# Reading a nanobody interface on a Streptomyces TfoX/Sxy family protein

The surface this nanobody covered on its target, a TfoX/Sxy family protein from Streptomyces, took in two helical stretches rich in lysine and arginine, a loop carrying proline and leucine, and the end of the chain. All the structures and binding effects here were computed, and none has been tested by experiment.

Target sequence: MTPDELFDRVADKLTPLEVSTGKLFGKRALKVHGKAFACLKGDYLAFKLGEGTPAHTKALALPGSELFDASGKNQPFKDWVAVPQTHADQWLRLSKTALKTLTP

Starting nanobody: QVQLVESGGGLVQPGGSLRLSCAASGFEDPVDAMGWYRQAPGKQRELVARFLLFGYAKYADSVKGRFTISGDNAKNTVYLQMNSLKPEDTAVYYCNALGIHENLLSPDRYYWGQGTQVTVSS

A model of the two together, with the target as the first chain:
């Protein structure tokens, strides 16, 4: 599957939780109530997991994962972790985890 | 094996209140949402309220302002407080739980309770 096809499947699975797709930094994103919590950049899906959380630490430890550098200018967001498509089997779980960080 | 057990239904006069409870047990995976549906005689089952266990709630337009859904994550329990009841609220109320399988190729799991009758009549 392409990164876009995998993103579409993750989005479809999360529709019952009121998740929709949109844009963040000109890239496809998962949103709930207008707030983005995942962003597709190339073959990476980035997740808003919160700096210092166990989920952030575990996601960053996945081989090939890195802080989310949306611009490509080595100015990453510290609270987001970009996870490569080689771990796409974890993208839905990480999306659900990131979604929980946006509790009202 | 998953079980959903409803309680709190009954007969009440118009303007009265009832509180429904649904306790869930036997889940192997985390539940992503719980909620209440209802079905009146001769009608299709409709969503009443859905509680997303990360804090968001959704209501059918017909019950907004009268019904409140809440959850107790420690007990895997969801509640429906029903105030200002009307005869049109008469239905069997079903608890529902949704588990979204984290494998993209696996089907989601939907679980239903047996239902509890709510009757609003003088």
């Amino acid at each position: 599957m392409t990164p876009d096809e995998l993103f579409d499947r993750v989005a479809d699975k999360l529709t019952p939780l009121e998740v929709s797709t949109g844009k963040l930094f000109g890239k496809r994103a998962l949103k709930v109530h207008g707030k983005a919590f995942a962003c597709l950049k190339g073959d990476y899906l980035a997740f808003k997991l919160g700096e210092g959380t166990p989920a952030h630490t575990k996601a960053l430890a996945l081989p090939g994962s890195e802080l989310f550098d949306a611009s490509g200018k080595n100015q990453p967001f510290k609270d987001w972790v970009a996870v490569p498509q080689t771990h796409a089997d974890q993208w839905l779980r990480l999306s659900k985890t990131a979604l929980k960080t946006l509790t009202p | 094996q998953v079980q959903l057990v409803e309680s709190g239904g009954g007969l009440v006069q118009p303007g009265g209140s009832l509180r429904l409870s649904c306790a869930a047990s036997g889940f192997e995976d985390p539940v992503d949402a719980m909620g209440w549906y209802r079905q009146a005689p001769g009608k299709q089952r409709e969503l009443v309220a859905r509680f997303l266990l990360f804090g968001y709630a959704k209501y059918a337009d017909s019950v907004k302002g009268r019904f409140t859904i809440s959850g107790d994550n420690a007990k895997n329990t969801v509640y429906l407080q029903m105030n200002s009841l009307k005869p049109e609220d008469t239905a069997v109320y079903y608890c529902n739980a949704l588990g979204i399988h984290e494998n993209l190729l696996s089907p989601d799991r939907y679980y239903w309770g047996q239902g509890t009758q709510v009757t609003v009549s003088s």

Numbering runs sequentially along each chain, without an antibody numbering scheme. Each step made one or more replacements in the template, meaning the best design up to that point.

## Step 1: Phe54→Leu, Tyr56→Lys, His101→Tyr

In the binder's CDR2, Phe54 lay against target Leu99 and Lys100, and Tyr56 against target His33 and Pro104. His101 in CDR3 made a backbone hydrogen bond to target Lys13. With all three replaced, the prediction was much looser binding.

The variant could not be placed reliably on the target. Removing two aromatic rings and adding a positive charge near a basic surface may have hurt, but no single replacement could be blamed.

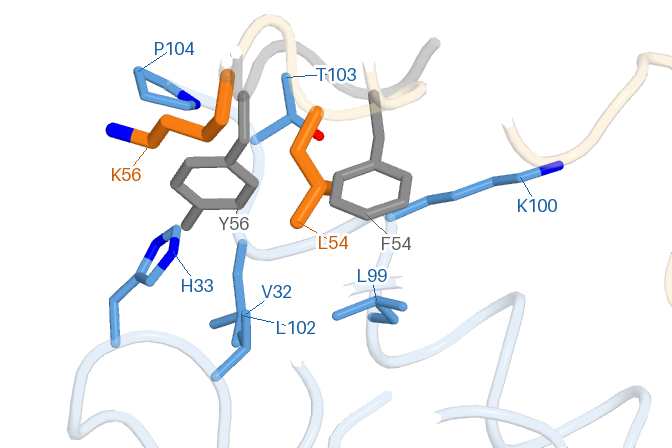
Phe54→Leu and Tyr56→Lys near target His33, Leu99, Lys100 and Pro104, with old side chains gray, new ones orange and target residues blue. Dashes in these pictures mark polar contacts in a single prediction; the description keeps to bonds found in a majority of the models.

## Step 2: Asn103→Ser

Asn103 in CDR3 only grazed target Lys13. The serine variant showed essentially unchanged predicted binding.

Serine brushed target Lys13 and Leu92, and small shifts in CDR2 gained one contact and lost another. One peripheral polar residue probably served as well as the other, and the template stayed.

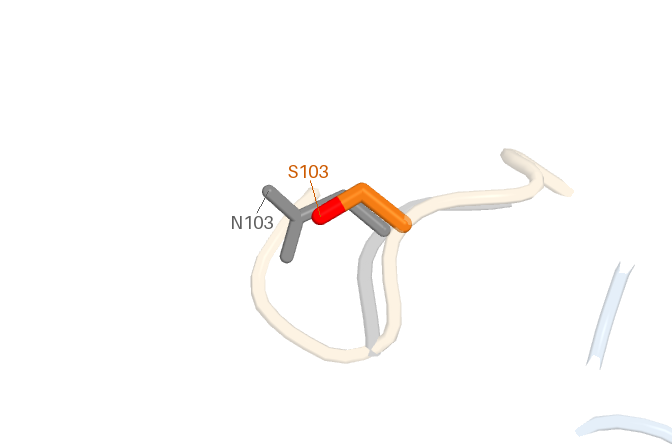
Asn103→Ser, with no target residue close enough to be drawn.

## Step 3: Ala33→Ile

Ala33 in CDR1 sat just within reach of target Leu17. With isoleucine there, the modeled interface was likely about equal to the template's.

Isoleucine packed against target Pro16 and Leu17, but binder Asp32 lost its contact with Leu17 and binder Phe54 left target Lys100. The gains and losses may have canceled, and alanine was retained.

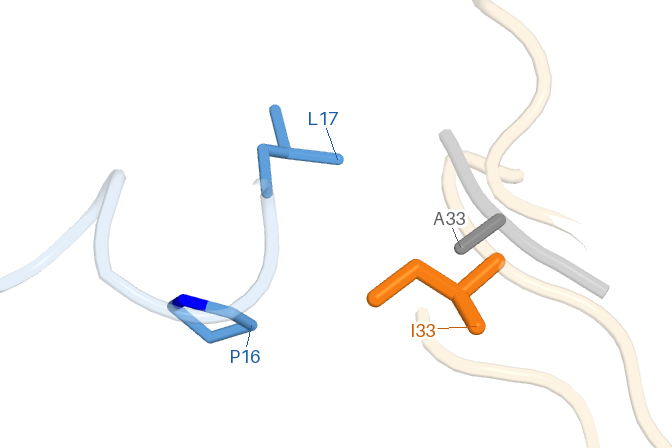
Ala33→Ile beside target Pro16 and Leu17.

## Step 4: Asp108→Trp

Asp108 in CDR3 formed a salt bridge with target Lys13. Putting tryptophan there was expected to make binding tighter.

Trp108 lay against target Lys13 and Pro16 and hydrogen-bonded to the lysine's backbone. An indole can cover both a proline ring and the nonpolar stem of a lysine, which apparently outweighed losing this salt bridge and another between binder Glu102 and target Lys96. This variant became the template.

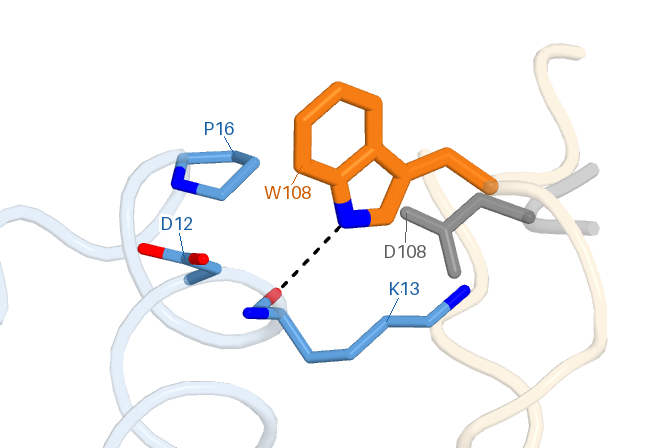
Asp108→Trp with target Asp12, Lys13 and Pro16.

## Step 5: Leu52→Asn, Tyr56→Gln, Glu102→Tyr

In CDR2, Leu52 touched target Leu17 and Glu18, and Tyr56 touched target His33. Glu102 in CDR3 rested on target Arg93. The variant's predicted affinity came out far behind the template's.

No dependable binding arrangement emerged. Two amides may have been poor substitutes for the CDR2 packing residues, although the new tyrosine could also have contributed. All three were dropped.

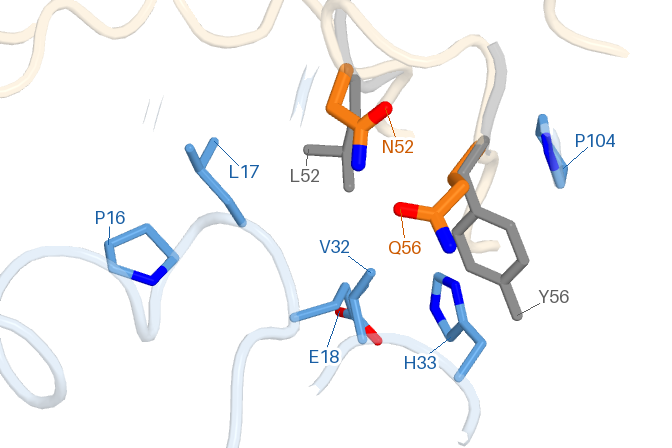
Tyr56→Gln and Leu52→Asn, laid onto the earlier design's pose, near target Leu17, Glu18 and His33.

## Step 6: Glu102→Asn, Leu104→Ile

Glu102 still rested on target Arg93, while its CDR3 neighbor Leu104 fitted against target Arg9, Val10 and Leu92. Together, the replacements produced tighter predicted binding than the template.

Asn102 kept the Arg93 contact and added a hydrogen bond to target Lys96, and Ile104 touched the same three residues as leucine had. The new bond was a plausible source of the gain, but this step could not separate the two. Both were carried forward.

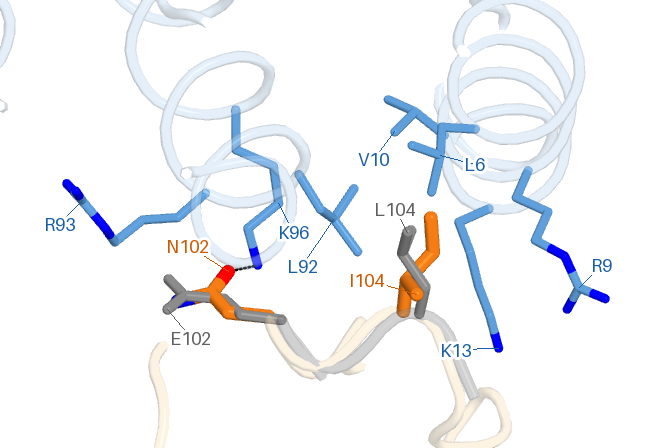
Leu104→Ile and Glu102→Asn among target Arg9, Val10, Leu92, Arg93 and Lys96.

## Step 7: Tyr56→Phe

Tyr56 now contacted target Val32, His33 and Pro104 and hydrogen-bonded to the backbone of target Thr103. When phenylalanine took its place, predicted binding held steady.

Phe56 lost the hydrogen bond and packed against target His33 and Thr103, suggesting that the hydroxyl was dispensable. The template kept tyrosine.

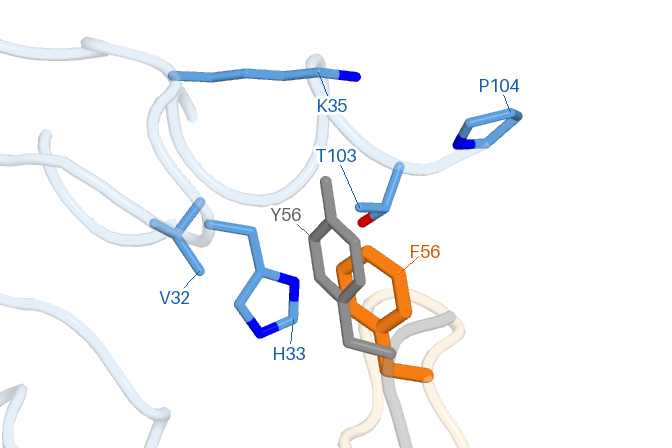
Tyr56→Phe near target Val32, His33, Thr103 and Pro104.

## Step 8: Asp32→Ser, Leu52→Thr, Asn102→Ala

Asp32 in CDR1 touched target Leu17 and formed a salt bridge with target Lys96. Leu52 covered target Leu17 and Glu18, and Asn102 engaged target Arg93 and Lys96. The triple variant showed much poorer predicted binding.

Ser32 offered Lys96 only a neutral hydrogen bond, Thr52 no longer packed against Glu18, and Ala102 made only glancing contacts. Weakening two links to the same lysine may have been costly, though the individual effects were unresolved. The set was discarded.

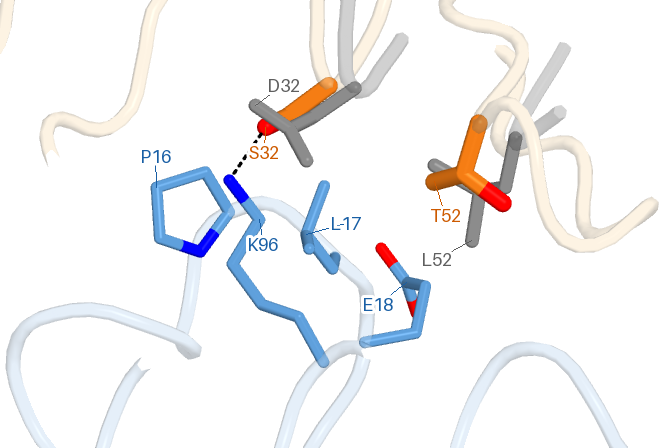
Asp32→Ser and Leu52→Thr near target Leu17, Glu18 and Lys96.

## Step 9: Phe54→His, Ile100→Glu

Phe54 lay against target Leu17, Val32 and Leu99. Ile100 in CDR3 also touched Leu17, and its backbone hydrogen-bonded to target Lys96. The modeled interface after both replacements was likely far worse than the template's.

His54 kept two of its partners, but Glu100 lost both Leu17 and the hydrogen bond. New contacts from binder Leu53 and Lys58 did not make up the difference. A carboxylate in a nonpolar spot was a reasonable suspect, without being isolated, and neither replacement was kept.

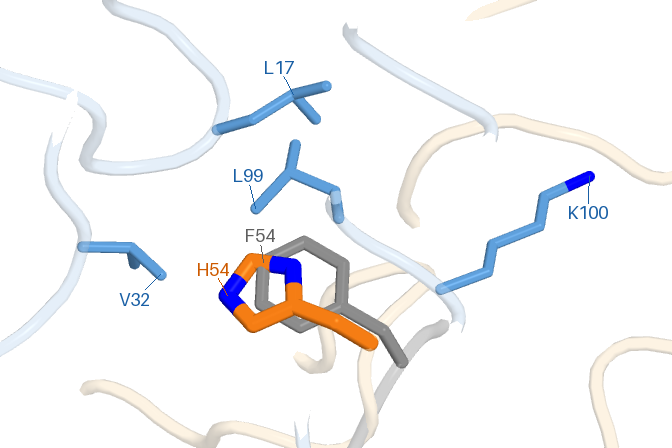
Phe54→His with target Leu17, Val32, Leu99 and Lys100.

## Step 10: Ser106→Glu

Ser106 in CDR3 hydrogen-bonded to target Lys13 through its backbone. Glutamate there was expected to make little difference to binding.

The backbone bond persisted and binder Ile104 gained a contact with Lys13, but the glutamate formed no salt bridge. A nearby opposite charge was apparently not enough, and serine stayed.

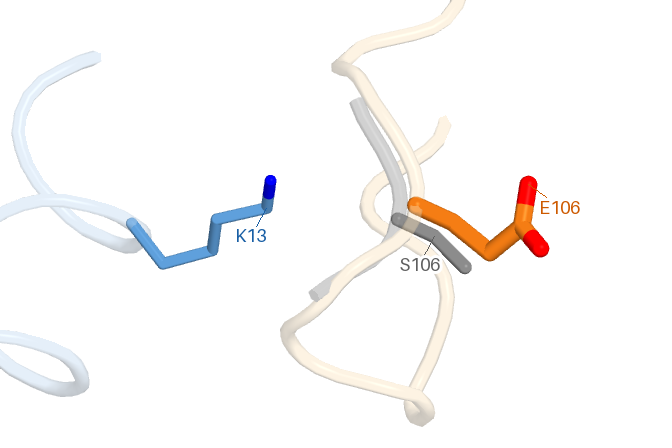
Ser106→Glu beside target Lys13.

## Step 11: Ile100→Gln

Ile100, with its side chain on target Leu17 and its backbone bonded to target Lys96, was replaced alone. The glutamine variant's predicted affinity fell far behind the template's.

The model found no convincing placement for it. A flexible polar side chain probably could not reproduce isoleucine's compact fit against the leucine, so the template stood.

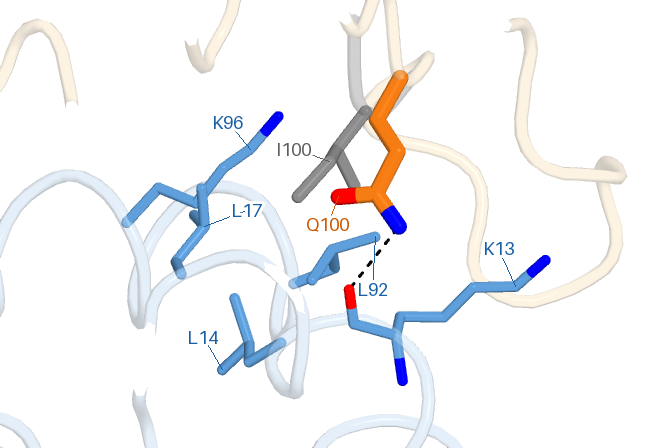
Ile100→Gln among target Lys13, Leu14, Leu17, Leu92 and Lys96.

## Step 12: Ile100→Trp

The same isoleucine, bridging target Leu17 and Lys96, was exchanged for a large aromatic residue. Compared with the template, this produced much looser predicted binding.

The binder shifted, and Trp100 settled against target Leu92 and Lys96, away from Leu17. Binder Leu105 and Pro107 found new contacts, but Asn102 lost its bond to Lys96 and Ile104 left target Arg9 and Val10. The site seemed to need a particular shape as well as nonpolar character, and isoleucine remained.

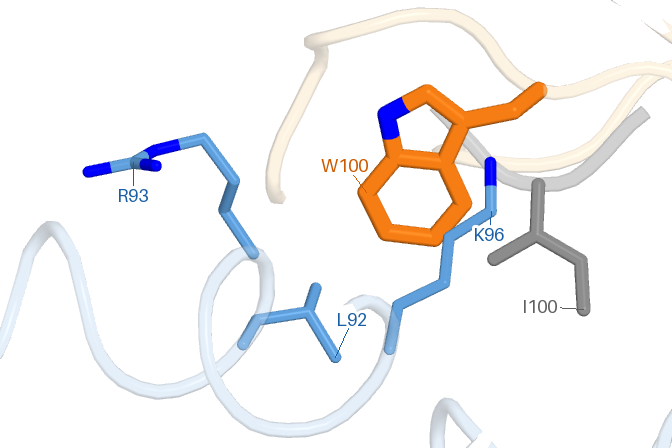
Ile100→Trp near target Leu92, Arg93 and Lys96, with the old binder laid onto the new pose.

## Step 13: Phe54→Gly

Phe54 covered target Leu17, Val32 and Leu99. With glycine in its place, the prediction was tighter binding.

Gly54 only skimmed the target, but neighboring binder Leu53 now packed against target Leu17, Lys96 and Leu99. Removing the ring, or giving the backbone glycine's freedom, may have let CDR2 settle more favorably with leucine doing the packing. This became the template.

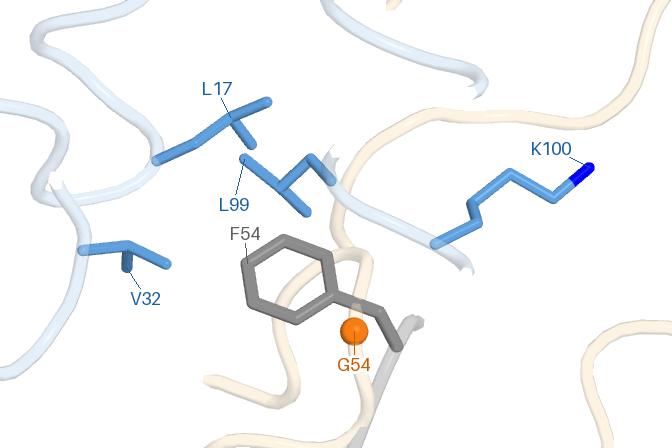
Phe54→Gly near target Leu17, Val32, Leu99 and Lys100.

## Step 14: Leu52→His, Tyr56→Gly, Ile100→Leu

Leu52 touched target Leu17 and Glu18, Tyr56 spanned target Val32, His33 and Pro104, and Ile100 met target Leu17 and Lys96. The variant showed far poorer predicted binding.

His52 kept its partners, but Gly56 gave up nearly all of tyrosine's contact. Leu100 retained the backbone bond while trading Leu17 for target Lys13 and Leu92, and binder Arg50 and Leu98 both lost target Pro16. Several losses probably added up, and the set was dropped.

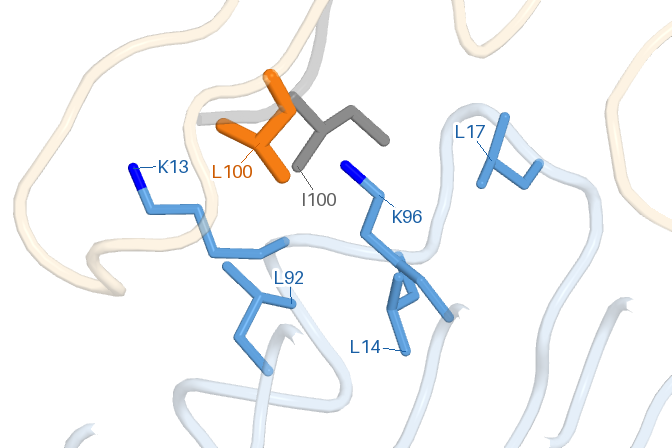
Ile100→Leu among target Lys13, Leu14, Leu17, Leu92 and Lys96.

## Step 15: Asn102→Glu

Asn102 rested on target Arg93 and hydrogen-bonded to target Lys96. With the original glutamate restored, the modeled interface was likely worse than the template's.

Glu102 formed a salt bridge with Arg93 but lost the bond to Lys96. The shorter amide seemed better placed than the charged group, which supported a role for asparagine in step 6. Asn102 stayed.

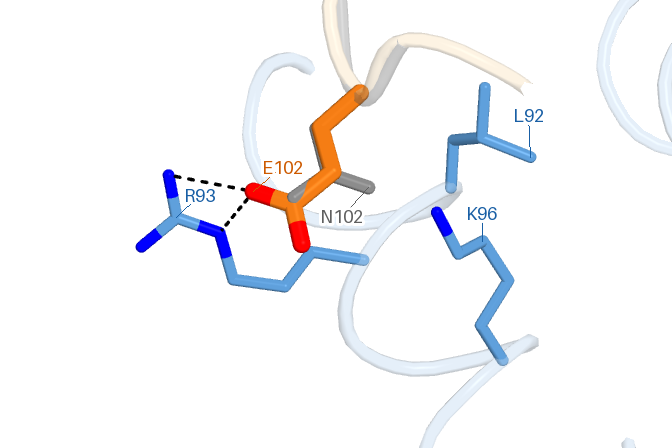
Asn102→Glu with target Leu92, Arg93 and Lys96.

## Step 16: Arg50→His

Arg50 in CDR2 hydrogen-bonded to the backbone of target Pro16. Histidine there was expected to leave binding about the same.

His50 lost that bond and only brushed target Glu18. The bond may have contributed little, as is common for exposed hydrogen bonds that compete with water. The template kept arginine.

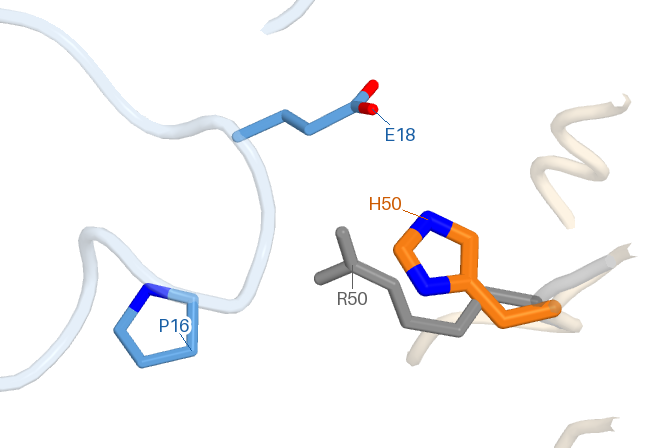
Arg50→His near target Pro16 and Glu18.

## Step 17: Pro30→Glu, Ala57→Thr, Gly99→Val

Pro30 in CDR1, Ala57 in CDR2 and Gly99 in CDR3 all lacked a consistent target contact. The triple variant's predicted affinity came out ahead of the template's.

Glu30 formed a salt bridge with target Lys100, while Thr57 and Val99 still made no lasting contact and binder Ile104 slipped off target Leu92. The new charge pair was the visible candidate, but the other two could have helped by shaping their loops. All three entered the template.

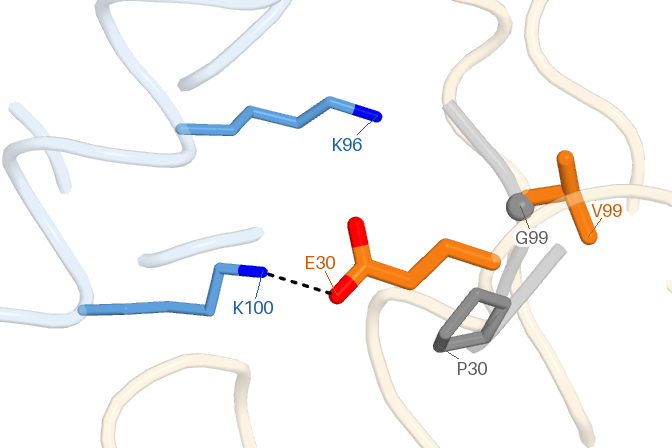
Pro30→Glu and Gly99→Val near target Lys96 and Lys100.

## Step 18: Ser106→Ala

Ser106 still made its backbone hydrogen bond to target Lys13. Alanine produced predicted binding roughly equivalent to the template's.

The bond survived, as it had with glutamate, suggesting that the main chain did the work here. The replacement was not adopted.

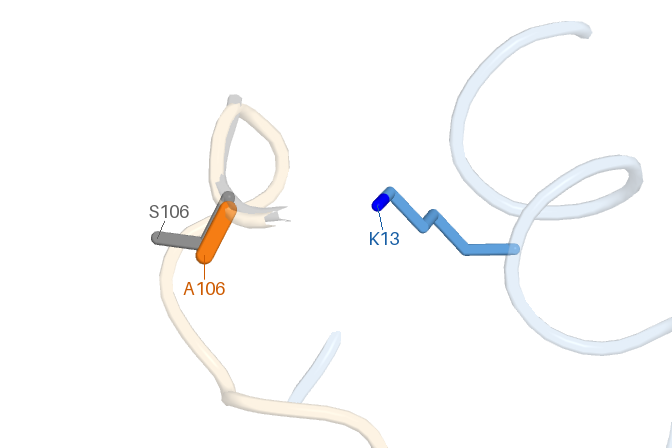
Ser106→Ala beside target Lys13.

## Step 19: Ala33→Leu

Ala33 lightly touched target Leu17. When leucine was introduced, the prediction was looser binding.

Leu33 packed against Leu17 and binder Ile104 regained target Leu92, while binder Arg50 lost its bond to target Pro16. Since that bond had seemed expendable and isoleucine had been tolerated here earlier, the contacts did not explain the decline well. Alanine stayed.

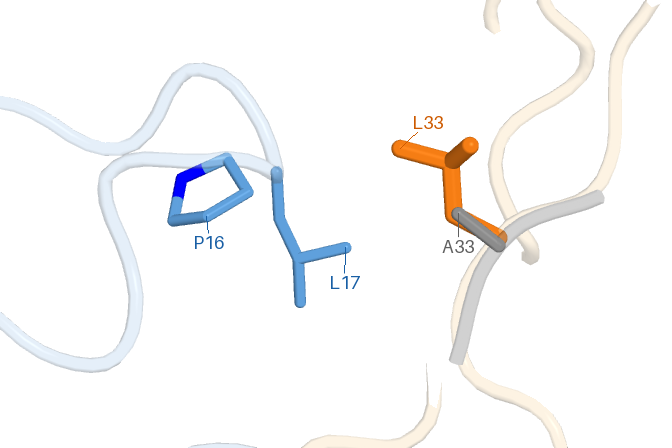
Ala33→Leu beside target Pro16 and Leu17.

## The resulting design

The best design came from step 17. It carried Pro30→Glu, Phe54→Gly, Ala57→Thr, Gly99→Val, Glu102→Asn, Leu104→Ile and Asp108→Trp, and was predicted to bind far better than the starting nanobody, with a confidently modeled interface.

Final nanobody: QVQLVESGGGLVQPGGSLRLSCAASGFEDEVDAMGWYRQAPGKQRELVARFLLGGYTKYADSVKGRFTISGDNAKNTVYLQMNSLKPEDTAVYYCNALVIHNNILSPWRYYWGQGTQVTVSS

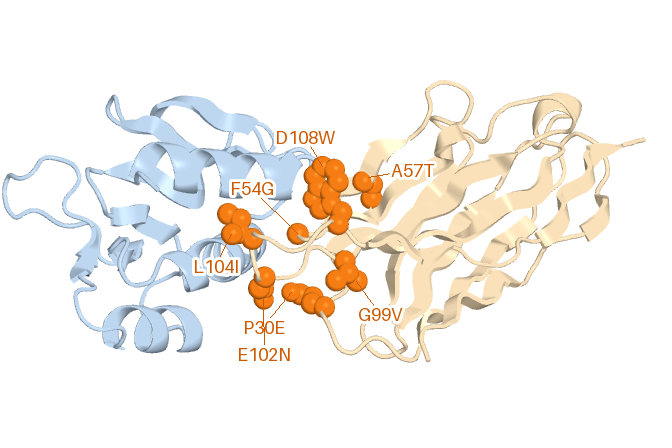
The whole final complex, with the target pale blue, the binder pale orange and side chains that differ from the start as orange spheres.

## What this target wants from a binder

The predictions favored nonpolar packing around target Pro16 and Leu17. Binder Leu52, Leu53 and Ile100 covered the leucine, while Leu98 and Trp108 covered the proline, with the tryptophan also lying along target Lys13. Position 100 looked especially demanding, since glutamine and tryptophan each caused a large predicted loss alone. Glycine was favored at binder position 54, tyrosine and phenylalanine served equally at 56 against target His33, and aliphatic Ile104 met target Arg9 and Val10.

Around that core, the favored design used well-placed polar partners: binder Asp32 and Asn102 for target Lys96, Glu30 for target Lys100, and Lys58 for target Glu18. Charge matching alone was a poor guide, because neutral residues outperformed acidic ones at binder positions 102 and 108. Positions 50, 103 and 106 tolerated the alternatives tried.

The predictions argued against polar or oversized residues at binder position 100 and against extra bulk at 33. They also disfavored every combination that replaced Leu52 or removed the ring at 56, although those replacements were never tested alone.